# An antibody Fv against a helix-and-strand site on an ABM domain

This site asks an antibody to handle several kinds of chemistry at once. Its helices mix hydrophobic side chains with small residues that offer little to grip, a neighbouring strand presents backbone for hydrogen bonding, and charges of both signs lie nearby. The target is an ABM domain-containing protein from Pseudomonadota.

Target sequence: MIIVLGHVDIAPSDVDDFLNDIEAINPANKAGSGCLSYAVAIANRKAARLLVAERWQDQPSLSAHLARRETGAFVGKWSDRMQGEVLKYDAANERPLMA

Starting Fv: VH: QVQLQQWGAGLLKPSETLSLTCAVYGGSLSSYLWSWIRQPPGKGLEWIGEISHRGYTNYNPSLKSRVTMSVDTSKNQFSLKVSSVTAADTAVYFCARGTWLGGIIGVWGKGTTVTVSS VL: QSVLTQPPSASGTPGQRVSISCSGSSSNIEKDAVWWYQQLPGTAPKLLIFSNSLRPSGVPDRFSGSKSGTSASLAISGLRSEDEADYYCAAKNYDTGLLVFGTGTKVTVL

The two are predicted to dock like this:
């Protein structure tokens, strides 16, 4: 399993457009995408900081999402208008928090 | 907007260590992956590797044993070292910026010519 | 050593259409996005196409990219003398994340 975690900082005036664009490429809306969960949420609206939390079945599923035309268009629009840090991790041995 | 300025020694003897530095102006190291690409005279482009400001690296396997990249966040710079150089390392070396999402390499330095004497 | 294979040269007269092929494999072009770079003599490469067919701001629409299976293509319509350059495709290896460039194509405007 691949876990993707981090944050993105954008201009405060861009927050609503960014959230609309990210929802349009949300892979959890596609059956068979291999996306187990996908969340982008406001951590600080005044600073326009967004948290990113994603879970992917495997690397092939994540790579396929990143290679989609719609994802490429999103990246082309936003890559020079955002800062931040988003990392991926290999994860194993999933269990309930209190196990 | 973002500009890359690169420098380093351009003439080396065999077995020496190549050392190049790239300074980032008009942007931060923290949002991107930073790459080195080289081009031997009259030949194509070869990707050397990439580094993040946190020290993540991924190197071309053909060069991995001789390559070290580093970041100096206080100076907003990243660097390349290639040890044990030979004439095969003669090339123009480019630093470049790649996005962490999609890996788009769209900002390039002007290049540094490195010649390894025979 | 993975490389993407391109024809070494292509040519046309002003106004013609020129296409450049890029042959890869199931471990790169088939599964990952293709990029195209233009390199004018004595300069650094410039991004021309990303994500198979998308153009960065400032790249004219006479440049177009496509992908099918393990191959990609760049087309230049309405060829102009300023298009005389070297052109490189690029793709990441799906399994390793390594960036691989094509062998390069020199375009000559006759």
């Amino acid at each position: 399993m691949i876990i993707v975690l981090g944050h993105v900082d954008i201009a405060p005036s861009d927050v609503d457009d960014f959230l609309n664009d990210i929802e349009a490429i949300n892979p959890a809306n596609k059956a068979g995408s291999g996306c187990l969960s996908y969340a982008v949420a406001i951590a600080n609206r005044k600073a326009a900081r967004l948290l990113v939390a994603e879970r992917w079945q495997d690397q092939p599923s994540l790579s396929a999402h990143l290679a989609r035309r719609e994802t490429g268009a999103f990246v082309g629009k936003w890559s020079d208008r955002m800062q931040g840090e988003v990392l991926k991790y290999d994860a194993a041995n999933e269990r309930p928090l209190m196990a | 907007q973002v500009q890359l300025q690169q420098w380093g020694a351009g003439l080396l003897k065999p077995s020496e260590t190549l050392s190049l530095t790239c300074a980032v102006y008009g942007g931060s190291l923290s949002s991107y992956l930073w790459s080195w690409i080289r081009q031997p005279p009259g030949k194509g482009l070869e990707w050397i590797g990439e580094i993040s400001h946190r020290g993540y690296t991924n190197y071309n396997p053909s060069l991995k044993s001789r390559v070290t990249m580093s970041v100096d966040t206080s100076k907003n710079q990243f660097s390349l070292k290639v040890s044990s150089v030979t004439a095969a390392d003669t090339a123009v070396y480019f630093c470049a910026r790649g996005t962490w999402l999609g890996g788009i390499i769209g900002v390039w330095g002007k290049g540094t010519t490195v010649t390894v004497s025979s | 050593q993975s490389v993407l294979t391109q024809p070494p040269s292509a040519s046309g007269t002003p106004g013609q259409r020129v296409s450049i092929s890029c042959s890869g494999s199931s471990s790169n072009i088939e599964k990952d996005a293709v990029w195209w770079y233009q390199q004018l003599p004595g300069t650094a490469p410039k991004l021309l196409i990303f994500s198979n067919s998308l153009r960065p701001s400032g790249v004219p629409d006479r440049f177009s990219g496509s992908k099918s299976g393990t191959s990609a293509s760049l087309a230049i319509s309405g060829l102009r003398s300023e298009d005389e350059a070297d052109y490189y495709c690029a793709a990441k290896n799906y399994d390793t994340g390594l960036l691989v460039f094509g062998t390069g194509t020199k375009v000559t405007v006759l």

All structures and outcomes here are computational predictions, and none has been tested by experiment. Binder residues carry H: or L: for the heavy or light chain, target residues have no prefix, and numbering is sequential along each chain. Each candidate is built on and compared with the reference, the best design so far.

## 1. H:L101→I

H:L101, in CDR-H3, rests against F74 and V75. Swapping it for its isomer leaves predicted binding about the same, so the starting Fv remains the reference. Isoleucine keeps V75 but not F74, and H:Y32 loses its hydrogen bond to the S79 backbone. Either branching pattern seems acceptable here.

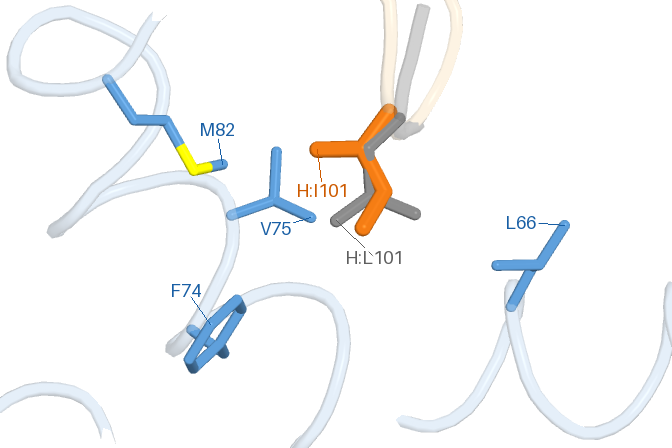
H:L101→I beside L66, F74, V75 and M82, with the old side chain gray, the new one orange and target residues blue. Only one of the repeated predictions is pictured each time, with dashes for its possible hydrogen bonds; only those that persist from model to model count as bonds in the text.

## 2. H:I104→L + L:F50→N

H:I104 in CDR-H3 grazes V75, while the framework residue L:F50 lies over G76. The pair is predicted to bind far worse and is dropped. The model cannot place the Fv with confidence. A ring suits the flat surface that glycine leaves on a helix, so its loss is a plausible cause, though the swaps are not separated.

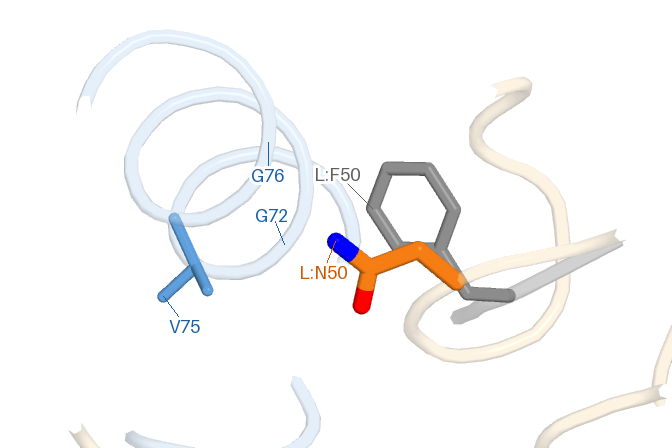
L:F50→N with G72, V75 and G76.

## 3. H:S31→H + H:R97→Y

H:S31 in CDR-H1 touches Q83 and hydrogen-bonds to the G84 backbone, and H:R97 in CDR-H3 forms a salt bridge with D80. The predicted effect is neutral, and the reference stays. Histidine keeps the backbone bond and leans on G84, tyrosine finds no steady partner, and H:L101 gains M82. The salt bridge may be dispensable, or the new packing may offset its loss.

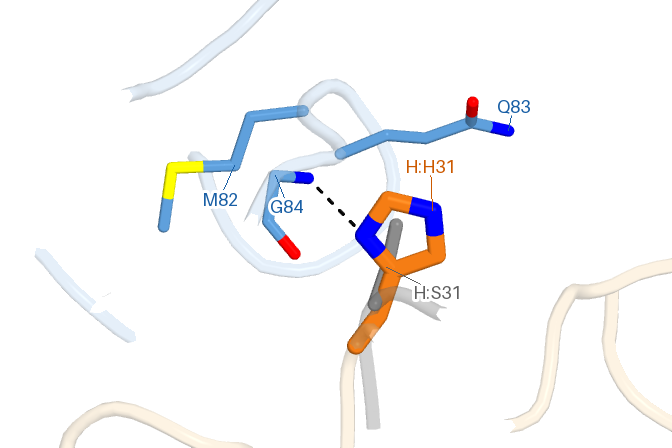
H:S31→H with M82, Q83 and G84.

## 4. H:R54→G + L:F50→I

H:R54 in CDR-H2 lies along E85 in a salt bridge, and L:F50 covers G76. By the model, this candidate is far less likely to bind, and it is set aside. No reliable pose emerges. Losing the charge pair, the ring or both could be responsible.

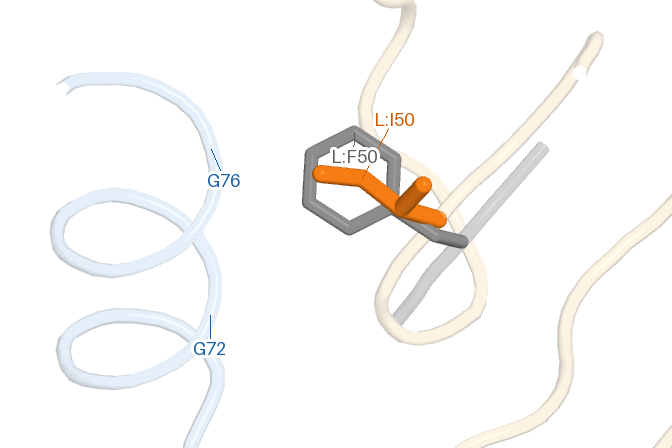
L:F50→I with G72 and G76.

## 5. L:S53→K

L:S53 in CDR-L2 hydrogen-bonds to R69. This single swap is predicted to impair binding severely and is not kept. There is no trustworthy complex to inspect, but repulsion between lysine and R69 is the likely reason.

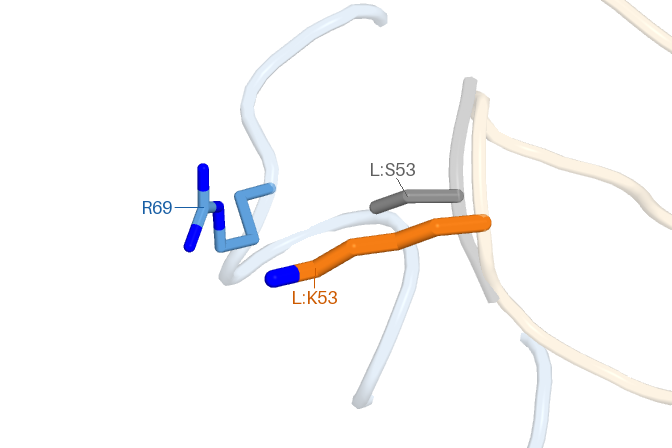
L:S53→K with R69.

## 6. H:W100→M + L:S53→D

H:W100 in CDR-H3 sits against V8, M82 and V86, while L:S53 bonds to R69. The candidate is predicted to bind better and becomes the reference. Aspartate lies against R69 and forms a salt bridge, methionine only brushes V86, and H:H53 loses its hydrogen bond to E85. Charge pairing may help, as may a flexible side chain in place of a rigid indole; this comparison cannot distinguish them.

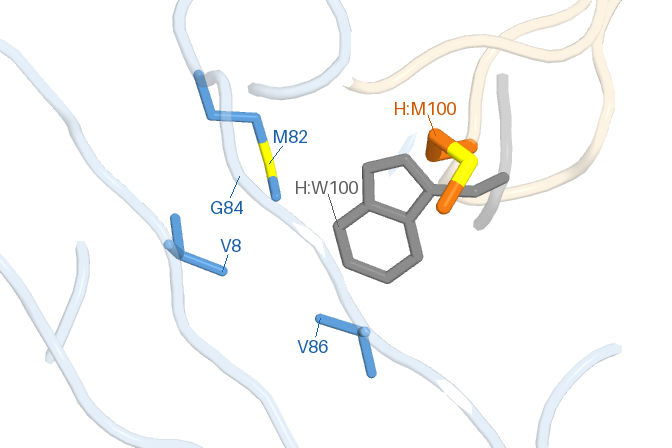
H:W100→M with V8, M82, G84 and V86.

## 7. H:L101→Y + L:F50→G

H:L101 now contacts F74, V75 and M82, and L:F50 still covers G76. The predicted effect is strongly negative, so the reference holds. Tyrosine meets L66 and V75 but gives up F74 and M82, and glycine makes no lasting contact, although H:H53 re-engages E85. Uncovering the helix and putting a polar ring in a hydrophobic patch could both be costly.

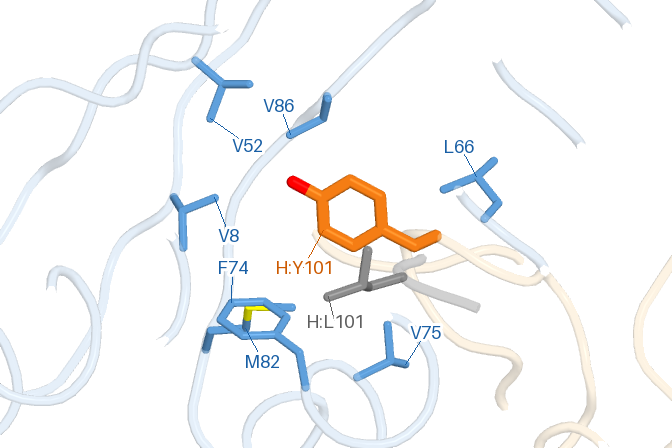
H:L101→Y amid target residues including L66, F74, V75 and M82.

## 8. L:D53→S

This swap returns L:D53, the salt-bridge partner of R69, to serine. Predicted binding hardly changes, and aspartate stays in the reference. Serine now has no steady target contact, so the bridge appears to add little. Since this candidate differs from the start only by H:W100→M, methionine is the likelier source of the gain in candidate 6.

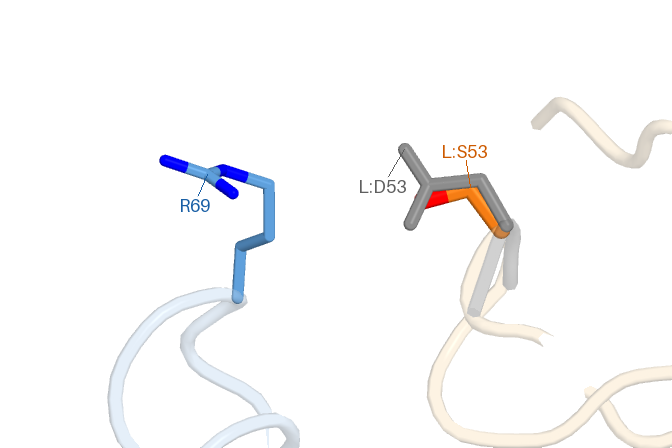
L:D53→S with R69.

## 9. L:D53→L + L:L54→S

L:D53 pairs with R69, and its CDR-L2 neighbour L:L54 lies across R69, G72 and A73. The model makes binding far less likely, and both swaps are discarded. The pose is uncertain. Reversing the polar and hydrophobic positions probably mismatches this stretch of helix, though either swap might suffice.

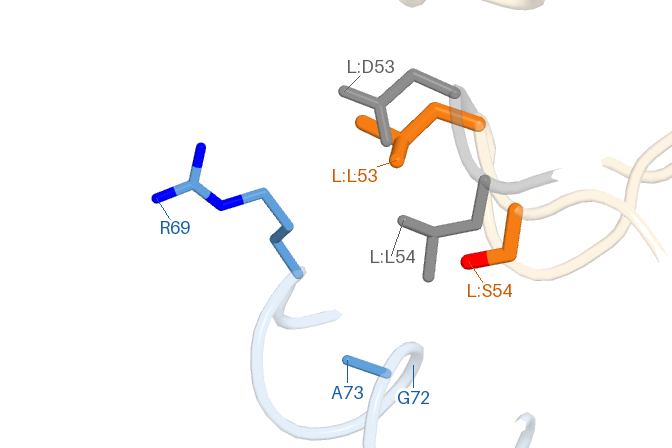
L:D53→L + L:L54→S with R69, G72 and A73.

## 10. H:L101→I + L:D32→M

H:L101 touches F74, V75 and M82, whereas L:D32 in CDR-L1 has no steady partner on the target. Together the swaps are predicted to improve binding, and both are carried forward. Isoleucine holds V75 and M82, and methionine makes no lasting contact. The neutral result of candidate 1 points toward L:D32→M, but the background differs, and the contacts do not explain the gain.

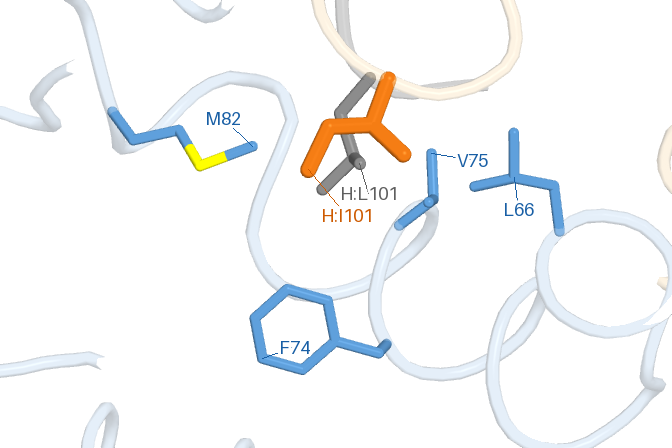
H:L101→I with L66, F74, V75 and M82.

## 11. H:G102→L

H:G102 in CDR-H3 makes no consistent contact with the target. With leucine there, the predicted effect is positive, giving a new reference. The added side chain reaches L66 and V75, probably burying hydrophobic surface that glycine leaves open.

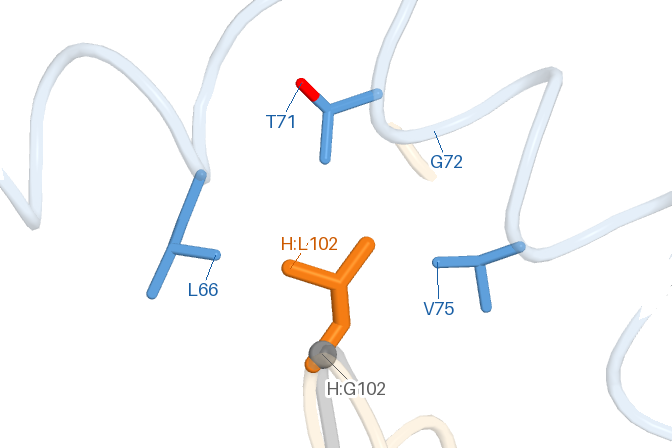
H:G102→L with L66, T71, G72 and V75.

## 12. H:H53→K + H:M100→F

H:H53 in CDR-H2 skims E85, and H:M100 now rests on M82 and G84. The candidate is predicted to bind about as well as the reference, which stays. Lysine finds no partner, while phenylalanine spreads over V8 and the stretch from M82 to V86. Meanwhile H:S31 loses Q83, H:Y32 its bond to S79, and H:I101 its contact with M82. The ring's broader footprint may simply trade against these losses.

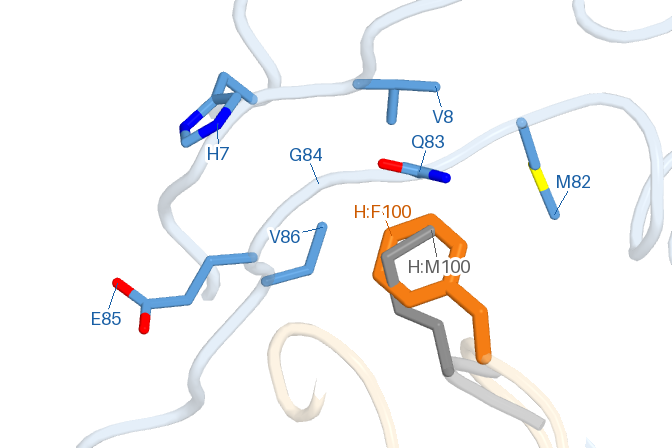
H:M100→F with H7, V8 and the stretch from M82 to V86.

## 13. L:K31→F

L:K31 in CDR-L1 only just reaches A67. Binding is no more or less likely by the model, and the swap is not adopted. Phenylalanine is equally peripheral, which probably explains the tolerance. Elsewhere H:M100 gains Q83 and H:Y32 loses its bond to S79.

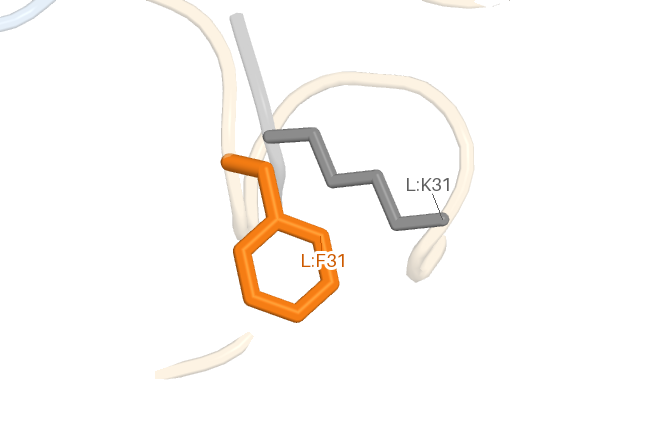
L:K31→F, with no target residue near enough to draw.

## 14. H:T99→L + H:L102→T

In CDR-H3, H:T99 sits against S79 and H:L102 against L66 and V75. A large loss of binding is predicted, and the reference is retained. The pose shifts, leaving the new leucine barely at S79 and the threonine on V75 alone. H:Y32 loses S79, H:R97 loses D80 and H:M100 loses M82. Uncovering L66 would fit candidate 11, but extra bulk at H:99 may also displace the loop.

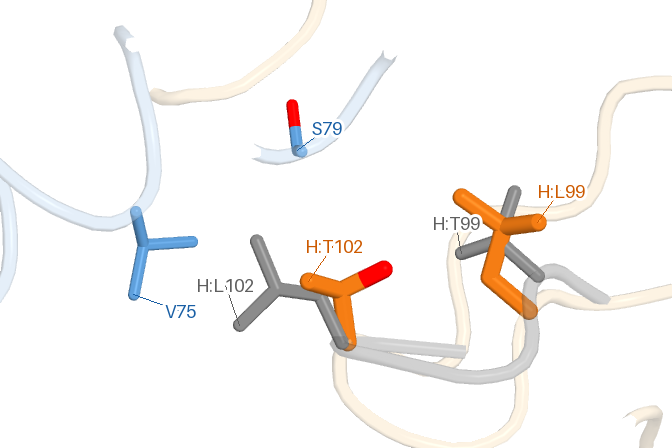
H:T99→L + H:L102→T with V75 and S79, the old binder laid onto the new pose.

## 15. H:I101→E + L:L54→P

H:I101 contacts V75 and M82, and L:L54 spans R69, G72 and A73. These swaps are predicted to impair binding greatly and are dropped. The model settles on no dependable arrangement. Glutamate would bring charge into a hydrophobic patch and proline could distort CDR-L2, so either may be the cause.

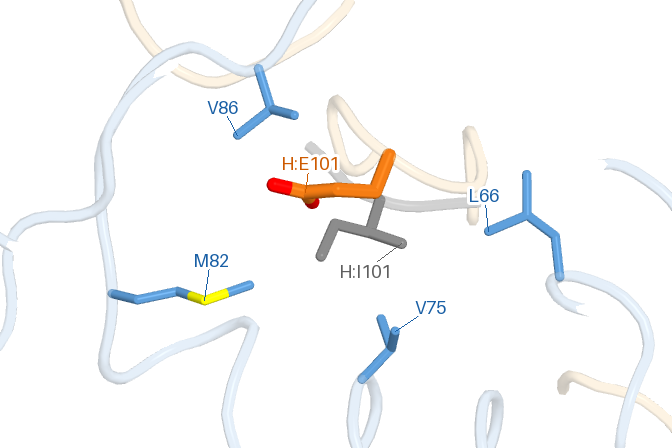
H:I101→E with L66, V75, M82 and V86.

## 16. L:L54→E + L:Y94→S

L:L54 covers R69, G72 and A73, while L:Y94 in CDR-L3 lightly touches P60 and S63. The candidate is predicted to bind far worse, leaving the reference unchanged. Glutamate forms a salt bridge with R69 but loses the leucine's packing, and serine merely grazes Q59 and S63. The new charge pair apparently cannot make up for removing the leucine and the aromatic ring.

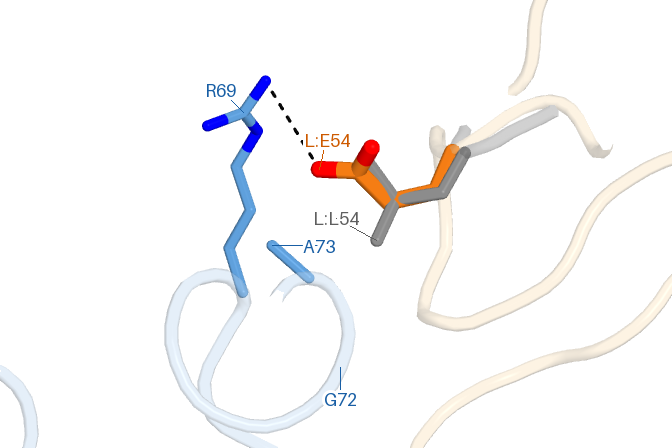
L:L54→E with R69, G72 and A73.

## 17. L:I29→L

L:I29 in CDR-L1 has no steady contact with the target. By the model, the leucine variant is more likely to bind, and it becomes the reference. Leucine makes no steady contact either, but L:Y94 gains backbone hydrogen bonds with Q59 and S63, and H:T99 reaches V75, while H:Y32 loses its bond to S79. The effect looks indirect, perhaps through repacking that reseats CDR-L3.

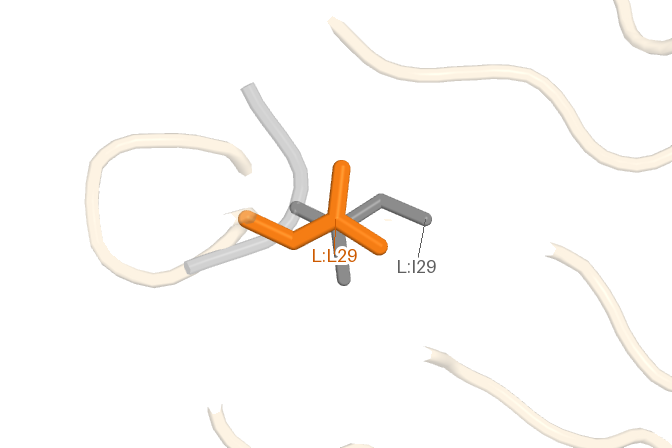
L:I29→L, the old binder laid onto the new pose, with no target residue near enough to draw.

## 18. H:H53→V

H:H53 makes only glancing contact with E85. The predicted effect is negligible, and histidine stays. Valine has no steady partner. H:R54 gains L87, H:I101 gains V86 and H:M100 exchanges E85 for Q83, while H:S31 loses Q83 and H:T99 loses V75. As in candidate 12, H:53 seems to matter little.

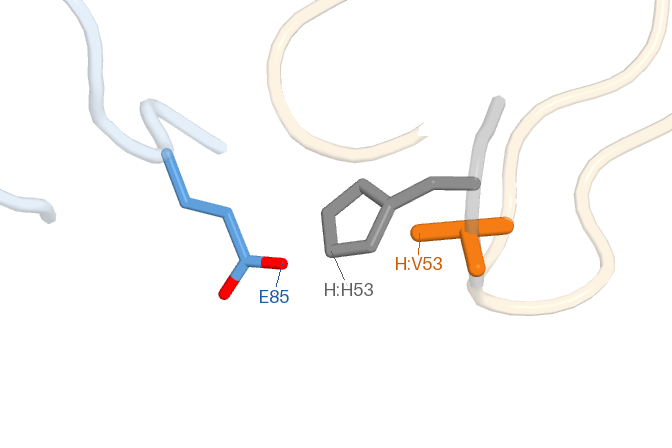
H:H53→V with E85.

## The best design and what the target wants

Candidate 17 ranks highest, with a confidently modelled interface, and is predicted to bind far better than the start. It carries H:W100→M + H:L101→I + H:G102→L + L:I29→L + L:D32→M + L:S53→D.

Final Fv: VH: QVQLQQWGAGLLKPSETLSLTCAVYGGSLSSYLWSWIRQPPGKGLEWIGEISHRGYTNYNPSLKSRVTMSVDTSKNQFSLKVSSVTAADTAVYFCARGTMILGIIGVWGKGTTVTVSS VL: QSVLTQPPSASGTPGQRVSISCSGSSSNLEKMAVWWYQQLPGTAPKLLIFSNDLRPSGVPDRFSGSKSGTSASLAISGLRSEDEADYYCAAKNYDTGLLVFGTGTKVTVL

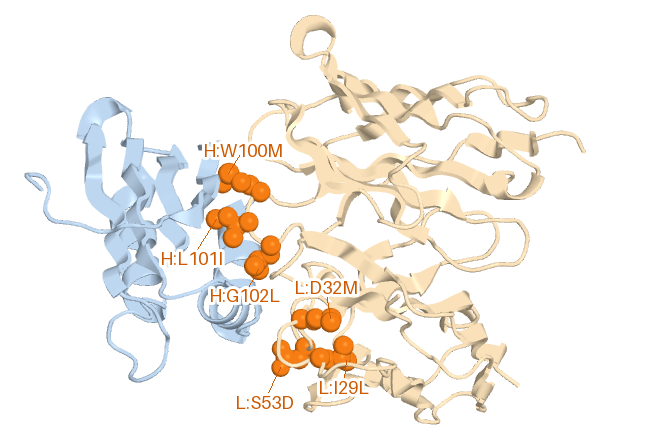
The whole final complex, with the target pale blue, the binder pale orange and side chains that differ from the start as orange spheres.

The predictions favor a hydrophobic CDR-H3 centred on V75. Leucine at H:102 covers L66, T71 and V75, isoleucine or leucine at H:101 meets V75 and M82, and H:T99 fits against V75 and S79. At H:100, beside G84 and E85, methionine appears preferable to tryptophan. Polar contacts border this patch: H:S31 bonds to the G84 backbone, H:R54 pairs with E85, and H:Y32 and H:R97 engage D80, though H:R97 may be replaceable.

On the light chain, the predictions favor a ring at L:50 over G72 and G76, leucine at L:54 along the same helix, and aspartate or serine at L:53 beside R69. L:Y94 and L:D95 hold the region from Q59 to A67, apparently helped by leucine at L:29.

The clearest thing to avoid is a positive charge facing R69. Predicted binding also falls sharply in every candidate that removes L:F50 or L:L54, or puts a polar group at H:101 or H:102, although each of those changes comes paired with another swap. Overall, the predictions favor keeping the helices covered with well-fitted hydrophobic side chains over adding salt bridges.